Client: The site we're discussing is awkward chemically. Oily side chains sit right beside acidic and basic ones, so a binder has to bury grease without stranding charge. The target is a bacterial protein annotated as an rRNA small subunit methyltransferase F RNA-binding PUA-like domain-containing protein. These are the two chains, target first.
Target: MLVSVSLPEQQAVLEYWSTRFGVPSTALAGLRFLVRGKNFWAITELTGLEEPLAVLKVEAAGLPFLRKRRGVWKPTTAALLLLGDTVTKNVIDLSEETVDPFLRGKTLPGPFPVEGGYVAVRYEEKMLGCALLGKAGLKSQLPRAWVETLLSGRPGMDEDV
Starting binder, 63 residues: MLVVIRVFAEDGRGVLRVDEEGPPLSPRKERVLRRLIAPMRRFADRMPPDALIENIIIRDDDR

Predicted starting complex, target first:
């Protein structure tokens, strides 16, 4: 059942974003969080949602924000896009040479100057979303539909044939 | 019943669409569902369009 988070859970969410990604609590102040199992969503208000969430079997509502994995937490790409420039830690800036291979699912070799695990990636100062940094390198965690949007919006990579 | 409320970006703004599959909801559940529309529309209006890349799914197996 999708429910609002407890105060300890809210504090844990705020600490995760601050510790892992350098996001200040003020960047999250306008958000409320919902939880079901290991999945968290962000929404802008809870007023008027209590009865619908109790009466209807709601599986998801709001912006996917955070997922608990086996011993680690994973940010969603949607959350990283919302948080944008407030994400200041564990961010990798892709180059013109690496962005297309990355978007197409290629593993980019390291080293990268960030902590291993789930990280954020940017290109041309714009947040792209979540990636996984393992021993073999950096691999996209971007949703397929978002990748399709990003690839179709890149006519300036080689402006003329 | 499967009700899908989709919140996504279209023409630089948030859009909310409701799709229903299967038998109609009871009148009570229909009224309760309608109470989600305004808050979810306000949510869609407040989110940056680029962040609206996922659907909202309501599943009701009221039986």
């Amino acid at each position: 059942m999708l429910v609002s988070v407890s105060l300890p859970e809210q504090q844990a969410v705020l600490e995760y974003w601050s510790t892992r990604f350098g996001v200040p609590s003020t960047a999250l102040a306008g958000l409320r969080f919902l939880v079901r199992g290991k999945n968290f969503w962000a929404i802008t208000e809870l007023t008027g949602l209590e009865e619908p969430l109790a009466v209807l079997k709601v599986e998801a509502a709001g912006l996917p924000f955070l997922r608990k994995r086996r011993g680690v937490w994973k940010p969603t790409t949607a959350a990283l896009l919302l948080l944008g420039d407030t994400v200041t830690k564990n961010v990798i800036d892709l180059s013109e040479e690496t962005v297309d291979p990355f978007l197409r699912g290629k593993t980019l070799p390291g080293p990268f100057p960030v902590e291993g695990g789930y990280v954020a990636v940017r290109y041309e100062e714009k947040m792209l979303g979540c990636a996984l940094l393992g021993k073999a390198g950096l691999k996209s965690q971007l949703p397929r539909a978002w990748v399709e949007t990003l690839l179709s919006g890149r006519p300036g990579m080689d402006e003329d044939v | 019943m499967l009700v899908v409320i989709r919140v996504f970006a279209e023409d630089g703004r948030g859009v909310l669409r409701v799709d229903e599959e299967g038998p109609p909801l009871s009148p009570r559940k229909e009224r309760v569902l309608r109470r989600l529309i305004a808050p979810m529309r306000r949510f869609a209006d407040r989110m940056p369009p680029d962040a609206l890349i996922e659907n909202i799914i309501i599943r009701d197996d009221d039986r």
How does the starting binder meet the site, and how firm is the evidence?

Consultant: Nothing here has been tested at the bench: the structures and the effects on binding are all a model's predictions. In the modelled complex, binder helix 1 lays V32 and L36 over the target's P52, with V32 also reaching V55 and L56. Further along, binder F43 meets target I43, T44, G62 and L63. Binder strand 3 pairs its backbone with target residues 57 to 60, and binder R35, R42 and R59 form salt bridges with target E51, E45 and E59. This design is the first reference.

Client: Start in strand 3 of the binder. What does R59Y do, trading a long positive side chain for an aromatic one?

Consultant: The R59Y mutant underperforms in silico, so the reference stands. R59 pairs with target E59 through its charge, and its backbone bonds with that of target K57. The model gives no reliable placement for Y59. Tyrosine has no positive charge to offer E59, which probably contributes.

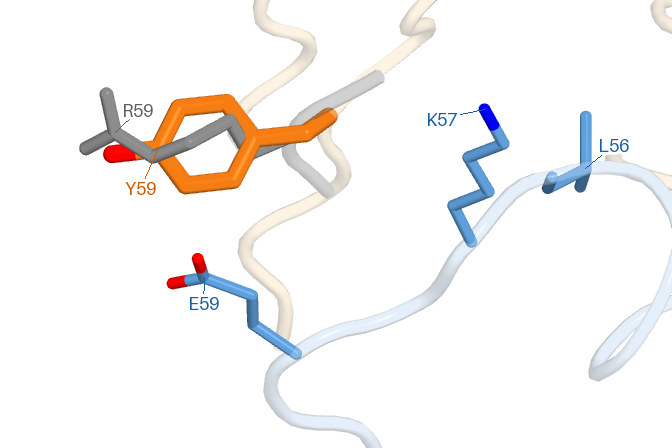
R59Y in close-up, with the old side chain gray, the new one orange and target residues L56, K57 and E59 blue. Here and below, any dashes link polar atoms that lie close in one sampled model; some don't hold up in repeat predictions, and the text doesn't count them.

Client: Now helix 1. What if F43 is cut down to valine, F43V?

Consultant: Predicted binding is reduced, and F43 stays. The phenylalanine touches target I43, T44, G62 and L63; V43 keeps only I43 and L63. Its neighbors make some new contacts, including R42 with target T44, but these don't rescue the mutant. The smaller side chain likely covers too little of the oily surface.

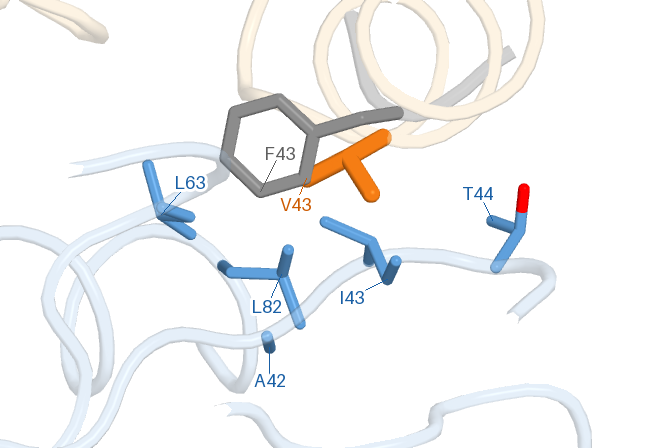
F43V, with the old binder laid onto the new pose and target residues A42, I43, T44, L63 and L82 shown.

Client: One turn further along the helix, R46I swaps a charged side chain for a branched oily one. How does it fare?

Consultant: It underperforms the reference in silico and is not kept. R46 rests against target T44, while I46 has no placement the model is sure of. With no dependable new contacts to compare, the cause remains open.

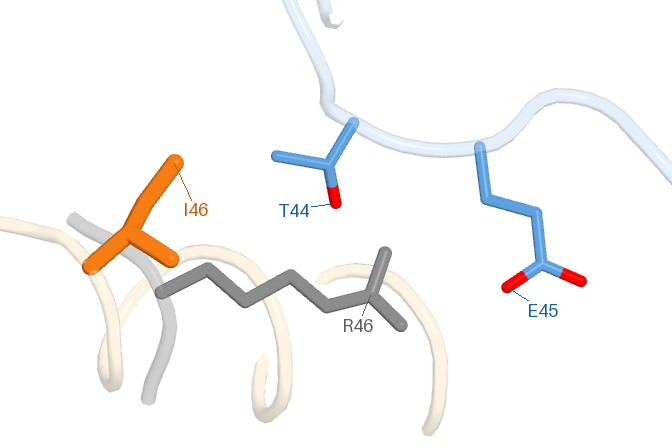
R46I beside target residues T44 and E45.

Client: Back to strand 3. Does D60Y, an acid replaced by a large aromatic, change anything?

Consultant: Yes, predicted binding is reduced, so D60 remains. The aspartate only grazes target V55, L56 and K57, and Y60 can't be placed with confidence. One plausible factor is the loss of a negative charge close to the target's positive K57.

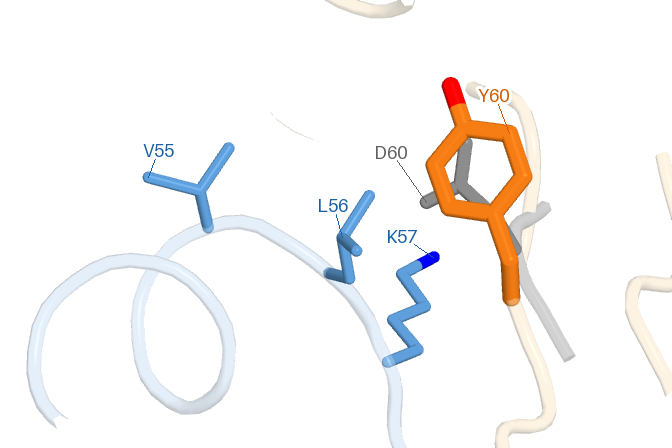
D60Y laid onto the earlier design's pose, near target residues V55, L56 and K57.

Client: And R59K, which keeps the positive charge at position 59?

Consultant: This mutant also underperforms in silico, and the reference is unchanged. The contacts don't say why: K59 keeps the salt bridge with target E59 and the backbone bond with K57. The pose shifts, and binder M40, R42 and F43 even pick up contacts with target G62, T44 and L31.

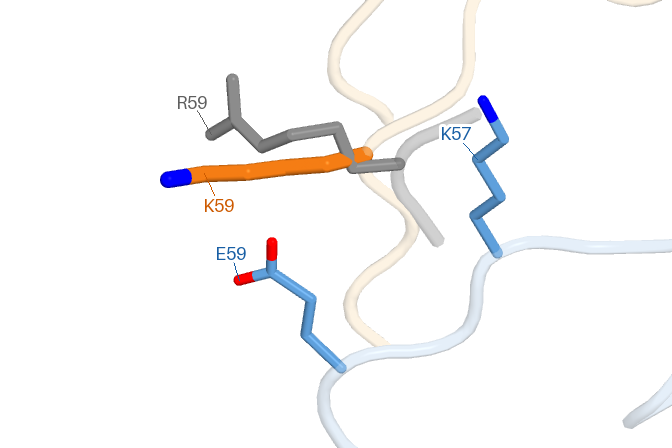
R59K at target residues K57 and E59.

Client: Next to F43 sits R42. What about R42H, a shorter ring that is often uncharged?

Consultant: Predicted binding is reduced, and R42 is retained. The arginine forms a salt bridge with target E45; H42 rests against target T44 instead. Losing that charge pairing is the likeliest reason.

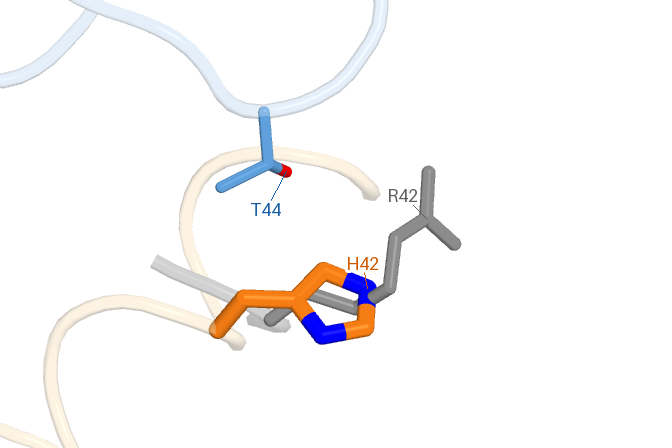
R42H, with the old binder laid onto the new pose and target residue T44 shown.

Client: Position 43 again, but with a very different side chain: F43R puts a long, charged group where the aromatic ring was.

Consultant: F43R outperforms the reference in silico and becomes the new reference. F43's contacts with target I43, T44, G62 and L63 give way to a different set: the R43 side chain hydrogen-bonds to the backbone of target T44 and E45 and lies along T44 and L46. The pose shifts too, bringing binder P39 and M40 against L46. The gain probably comes from polar bonds that phenylalanine can't make.

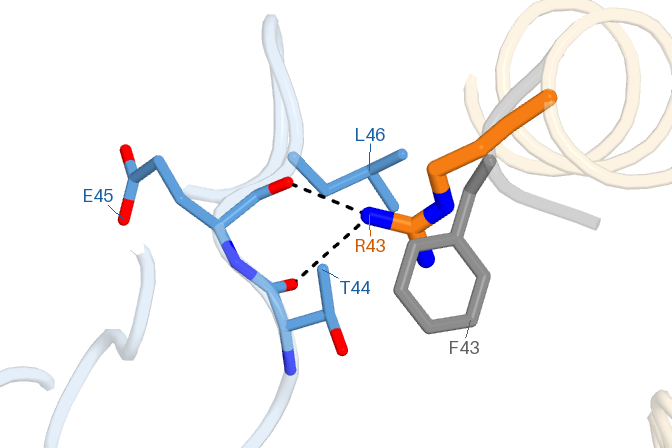
F43R, with the old binder laid onto the new pose and target residues T44, E45 and L46 shown.

Client: With R43 now in the reference, would R43Y do as well, being aromatic but still able to hydrogen-bond?

Consultant: Predicted binding is essentially unchanged, so R43 stays. Y43 still touches target T44 and L46 and has a hydrogen bond to T44, though binder L33 and P39 lose their contacts with L56 and L46. Keeping a polar group here may matter more than keeping the charge.

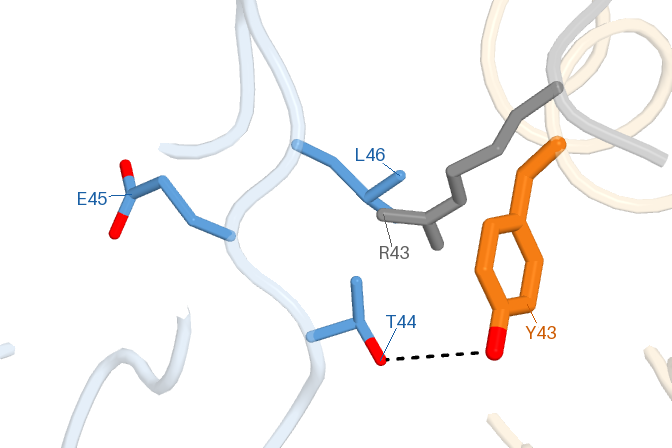
R43Y alongside target residues T44, E45 and L46.

Client: At the far end of the binder, D61E keeps the negative charge and adds length. Any effect?

Consultant: None to speak of: this mutant is level with the reference in silico, and D61 is kept. D61 has a salt bridge with target K57, whereas E61 holds no lasting contact with the target. That pairing seems to add little to the prediction.

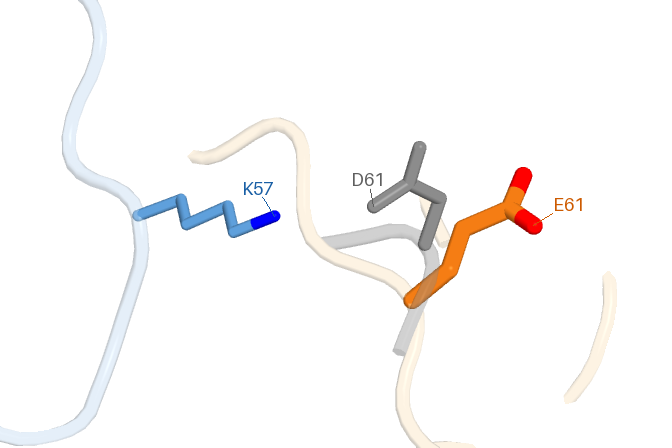
D61E near target residue K57.

Client: What about R43M, which is about as long as arginine but has neither charge nor a hydrogen-bonding group to match?

Consultant: Predicted binding drops sharply, and R43 stays in place. M43 gives up the bonds to the backbone of target T44 and E45 and turns to L31, I43, T44, L63 and L82. The pose moves with it, and binder N55 loses its backbone bond with target G62. More oily contact evidently doesn't make up for what is lost, perhaps because the polar bonds go unreplaced.

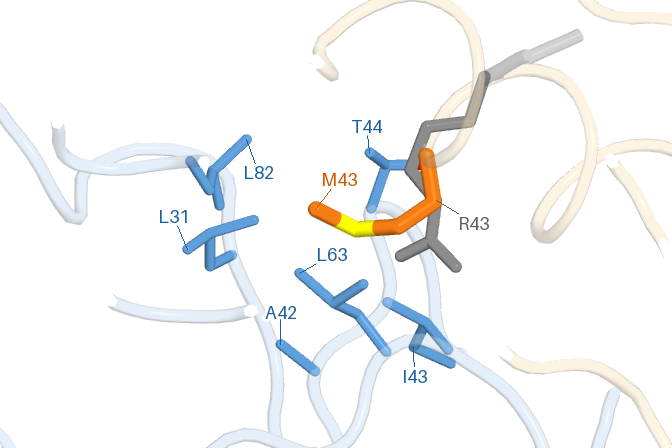
R43M, with the old binder laid onto the new pose and target residues L31, A42, I43, T44, L63 and L82 shown.

Client: Earlier in helix 1, R35A removes a charged side chain almost entirely. How does that look?

Consultant: Predicted binding is unchanged, so the reference keeps R35. The arginine forms a salt bridge with target E51, and A35 makes no stable contact at all. As modelled, this charge pair seems to contribute little.

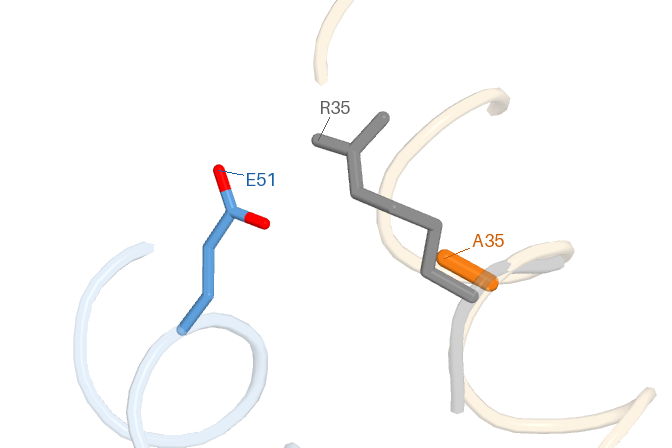
R35A facing target residue E51.

Client: P39R replaces a stiff, uncharged residue in the same helix with a flexible, positive one. Better or worse?

Consultant: The mutant outperforms the reference in silico, and P39R is carried forward with R43. The contacts don't explain it: P39 rests against target L46, while R39 merely brushes L46, T47 and G48. A positive charge in the neighborhood of target E45 might help, but no salt bridge is seen.

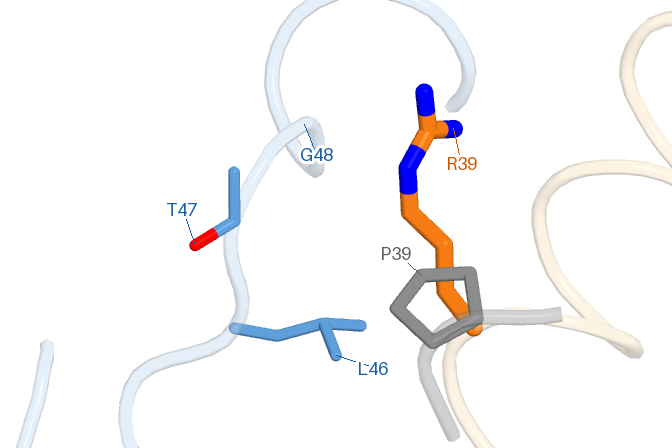
P39R near target residues L46, T47 and G48.

Client: In the loop before strand 3, E54L exchanges an acid for an oily side chain. What follows?

Consultant: Predicted binding is improved, and the reference now carries R39, R43 and L54. E54 hydrogen-bonds to target T44, at both its side chain and its backbone; L54 only rests against T44. Next door, however, the backbone of binder I53 now bonds with T44, and its side chain meets G62. Those new contacts may outweigh the bonds given up.

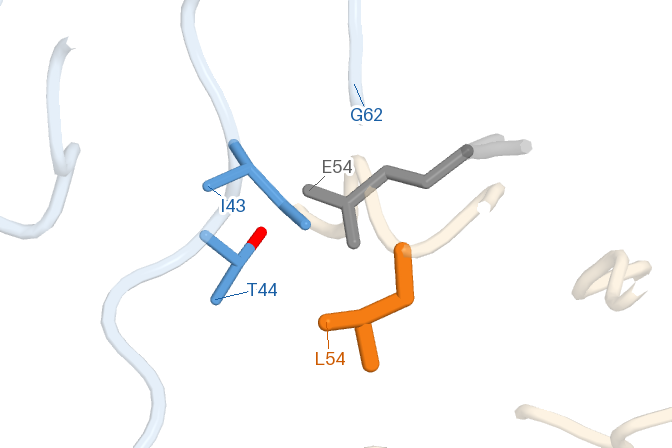
E54L beside target residues I43, T44 and G62.

Client: Then I58G, in strand 3, strips the side chain away completely. Does the strand cope?

Consultant: Not well: the mutant underperforms the reference in silico, and I58 is kept. The isoleucine covers target L56 and V58, while G58 only skims K57, V58 and E59. Binder L54 and I56 gain contacts with I43 and V58, but I57 loses its contact with E59. The missing oily side chain is the probable cause.

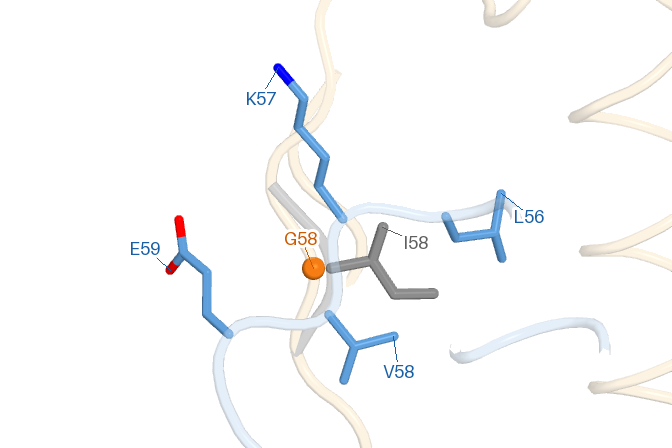
I58G at target residues L56, K57, V58 and E59.

Client: R59K has been tried on the starting design. How does it do on the current reference?

Consultant: This time predicted binding is about level, and R59 stays. K59 keeps the backbone bond with target K57 and still touches E59, but the salt bridge is gone. So the substitution fares worse in one background with the salt bridge intact, and evenly in another without it. That salt bridge alone can't account for the results.

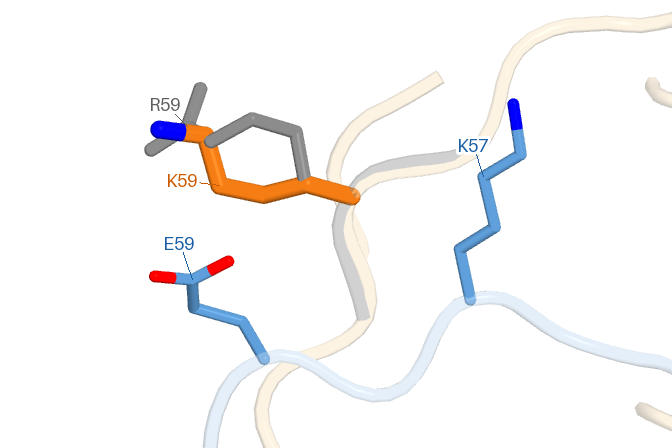
R59K in the later background, with target residues K57 and E59.

Client: And L2K, a charge in place of an oily residue in strand 1?

Consultant: Predicted binding is unchanged, and L2 is retained. Neither side chain has a stable contact with the target, which fits the flat result. The small differences lie elsewhere: binder L54 gains target I43, and R59 no longer rests against E59.

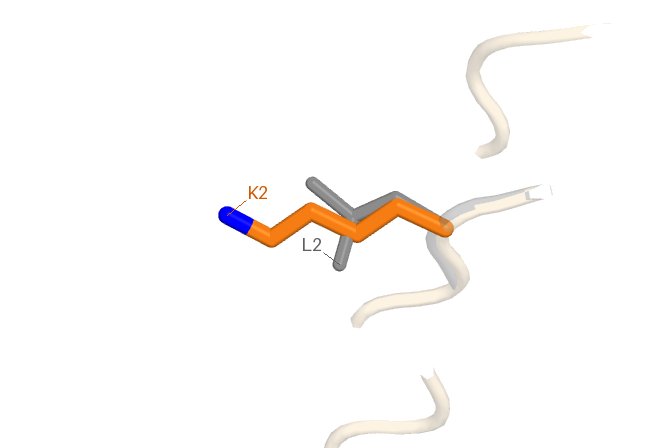
L2K, with no target residue close enough to be drawn.

Client: So which design comes out on top, and how does it compare with the start?

Consultant: The best is the reference carrying F43R, P39R and E54L, and its predicted binding is far better than the starting design's. Its modelled interface is a confident one.
Final design: MLVVIRVFAEDGRGVLRVDEEGPPLSPRKERVLRRLIARMRRRADRMPPDALILNIIIRDDDR

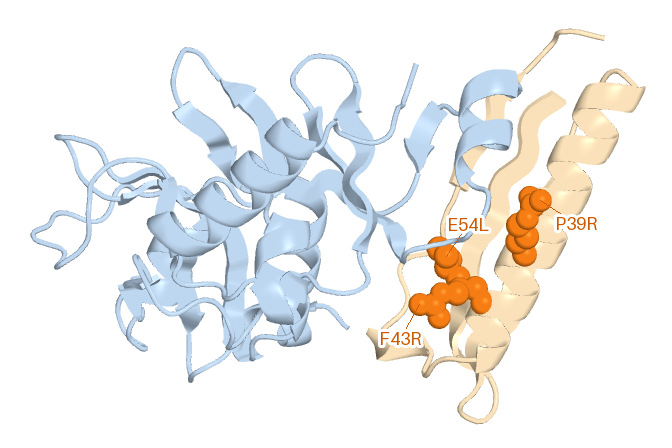
The whole final complex, target pale blue and binder pale orange, with the side chains that differ from the start as orange spheres.

Client: What does this target want from a binder, then?

Consultant: The predictions favor a helix and a strand working together. On the helix, V32 and L36 cover target P52, with V32 reaching V55 and L56; neither was varied, so their importance is inferred from contacts alone. Position 43 wants a side chain that can hydrogen-bond near target T44 and E45. Arginine and tyrosine come out level there, while phenylalanine and valine do worse in the starting design and methionine much worse in a later one.

Around it, arginine is favored over histidine at 42, over isoleucine at 46 and over proline at 39, though the reason at 39 is unclear. In the loop, leucine is preferred to glutamate at 54, where I53 and N55 bond with target T44 and G62. In the strand, I58 should stay oily and D60 should not become tyrosine. Position 59 suits arginine; lysine is less certain, and tyrosine is best avoided.

Salt bridges deserve less faith than they invite. Losing the one at R35 or D61 costs nothing in the predictions, whereas R42H, which loses its own, does worse. The things to avoid are purely oily side chains at 43 and bare glycine at 58.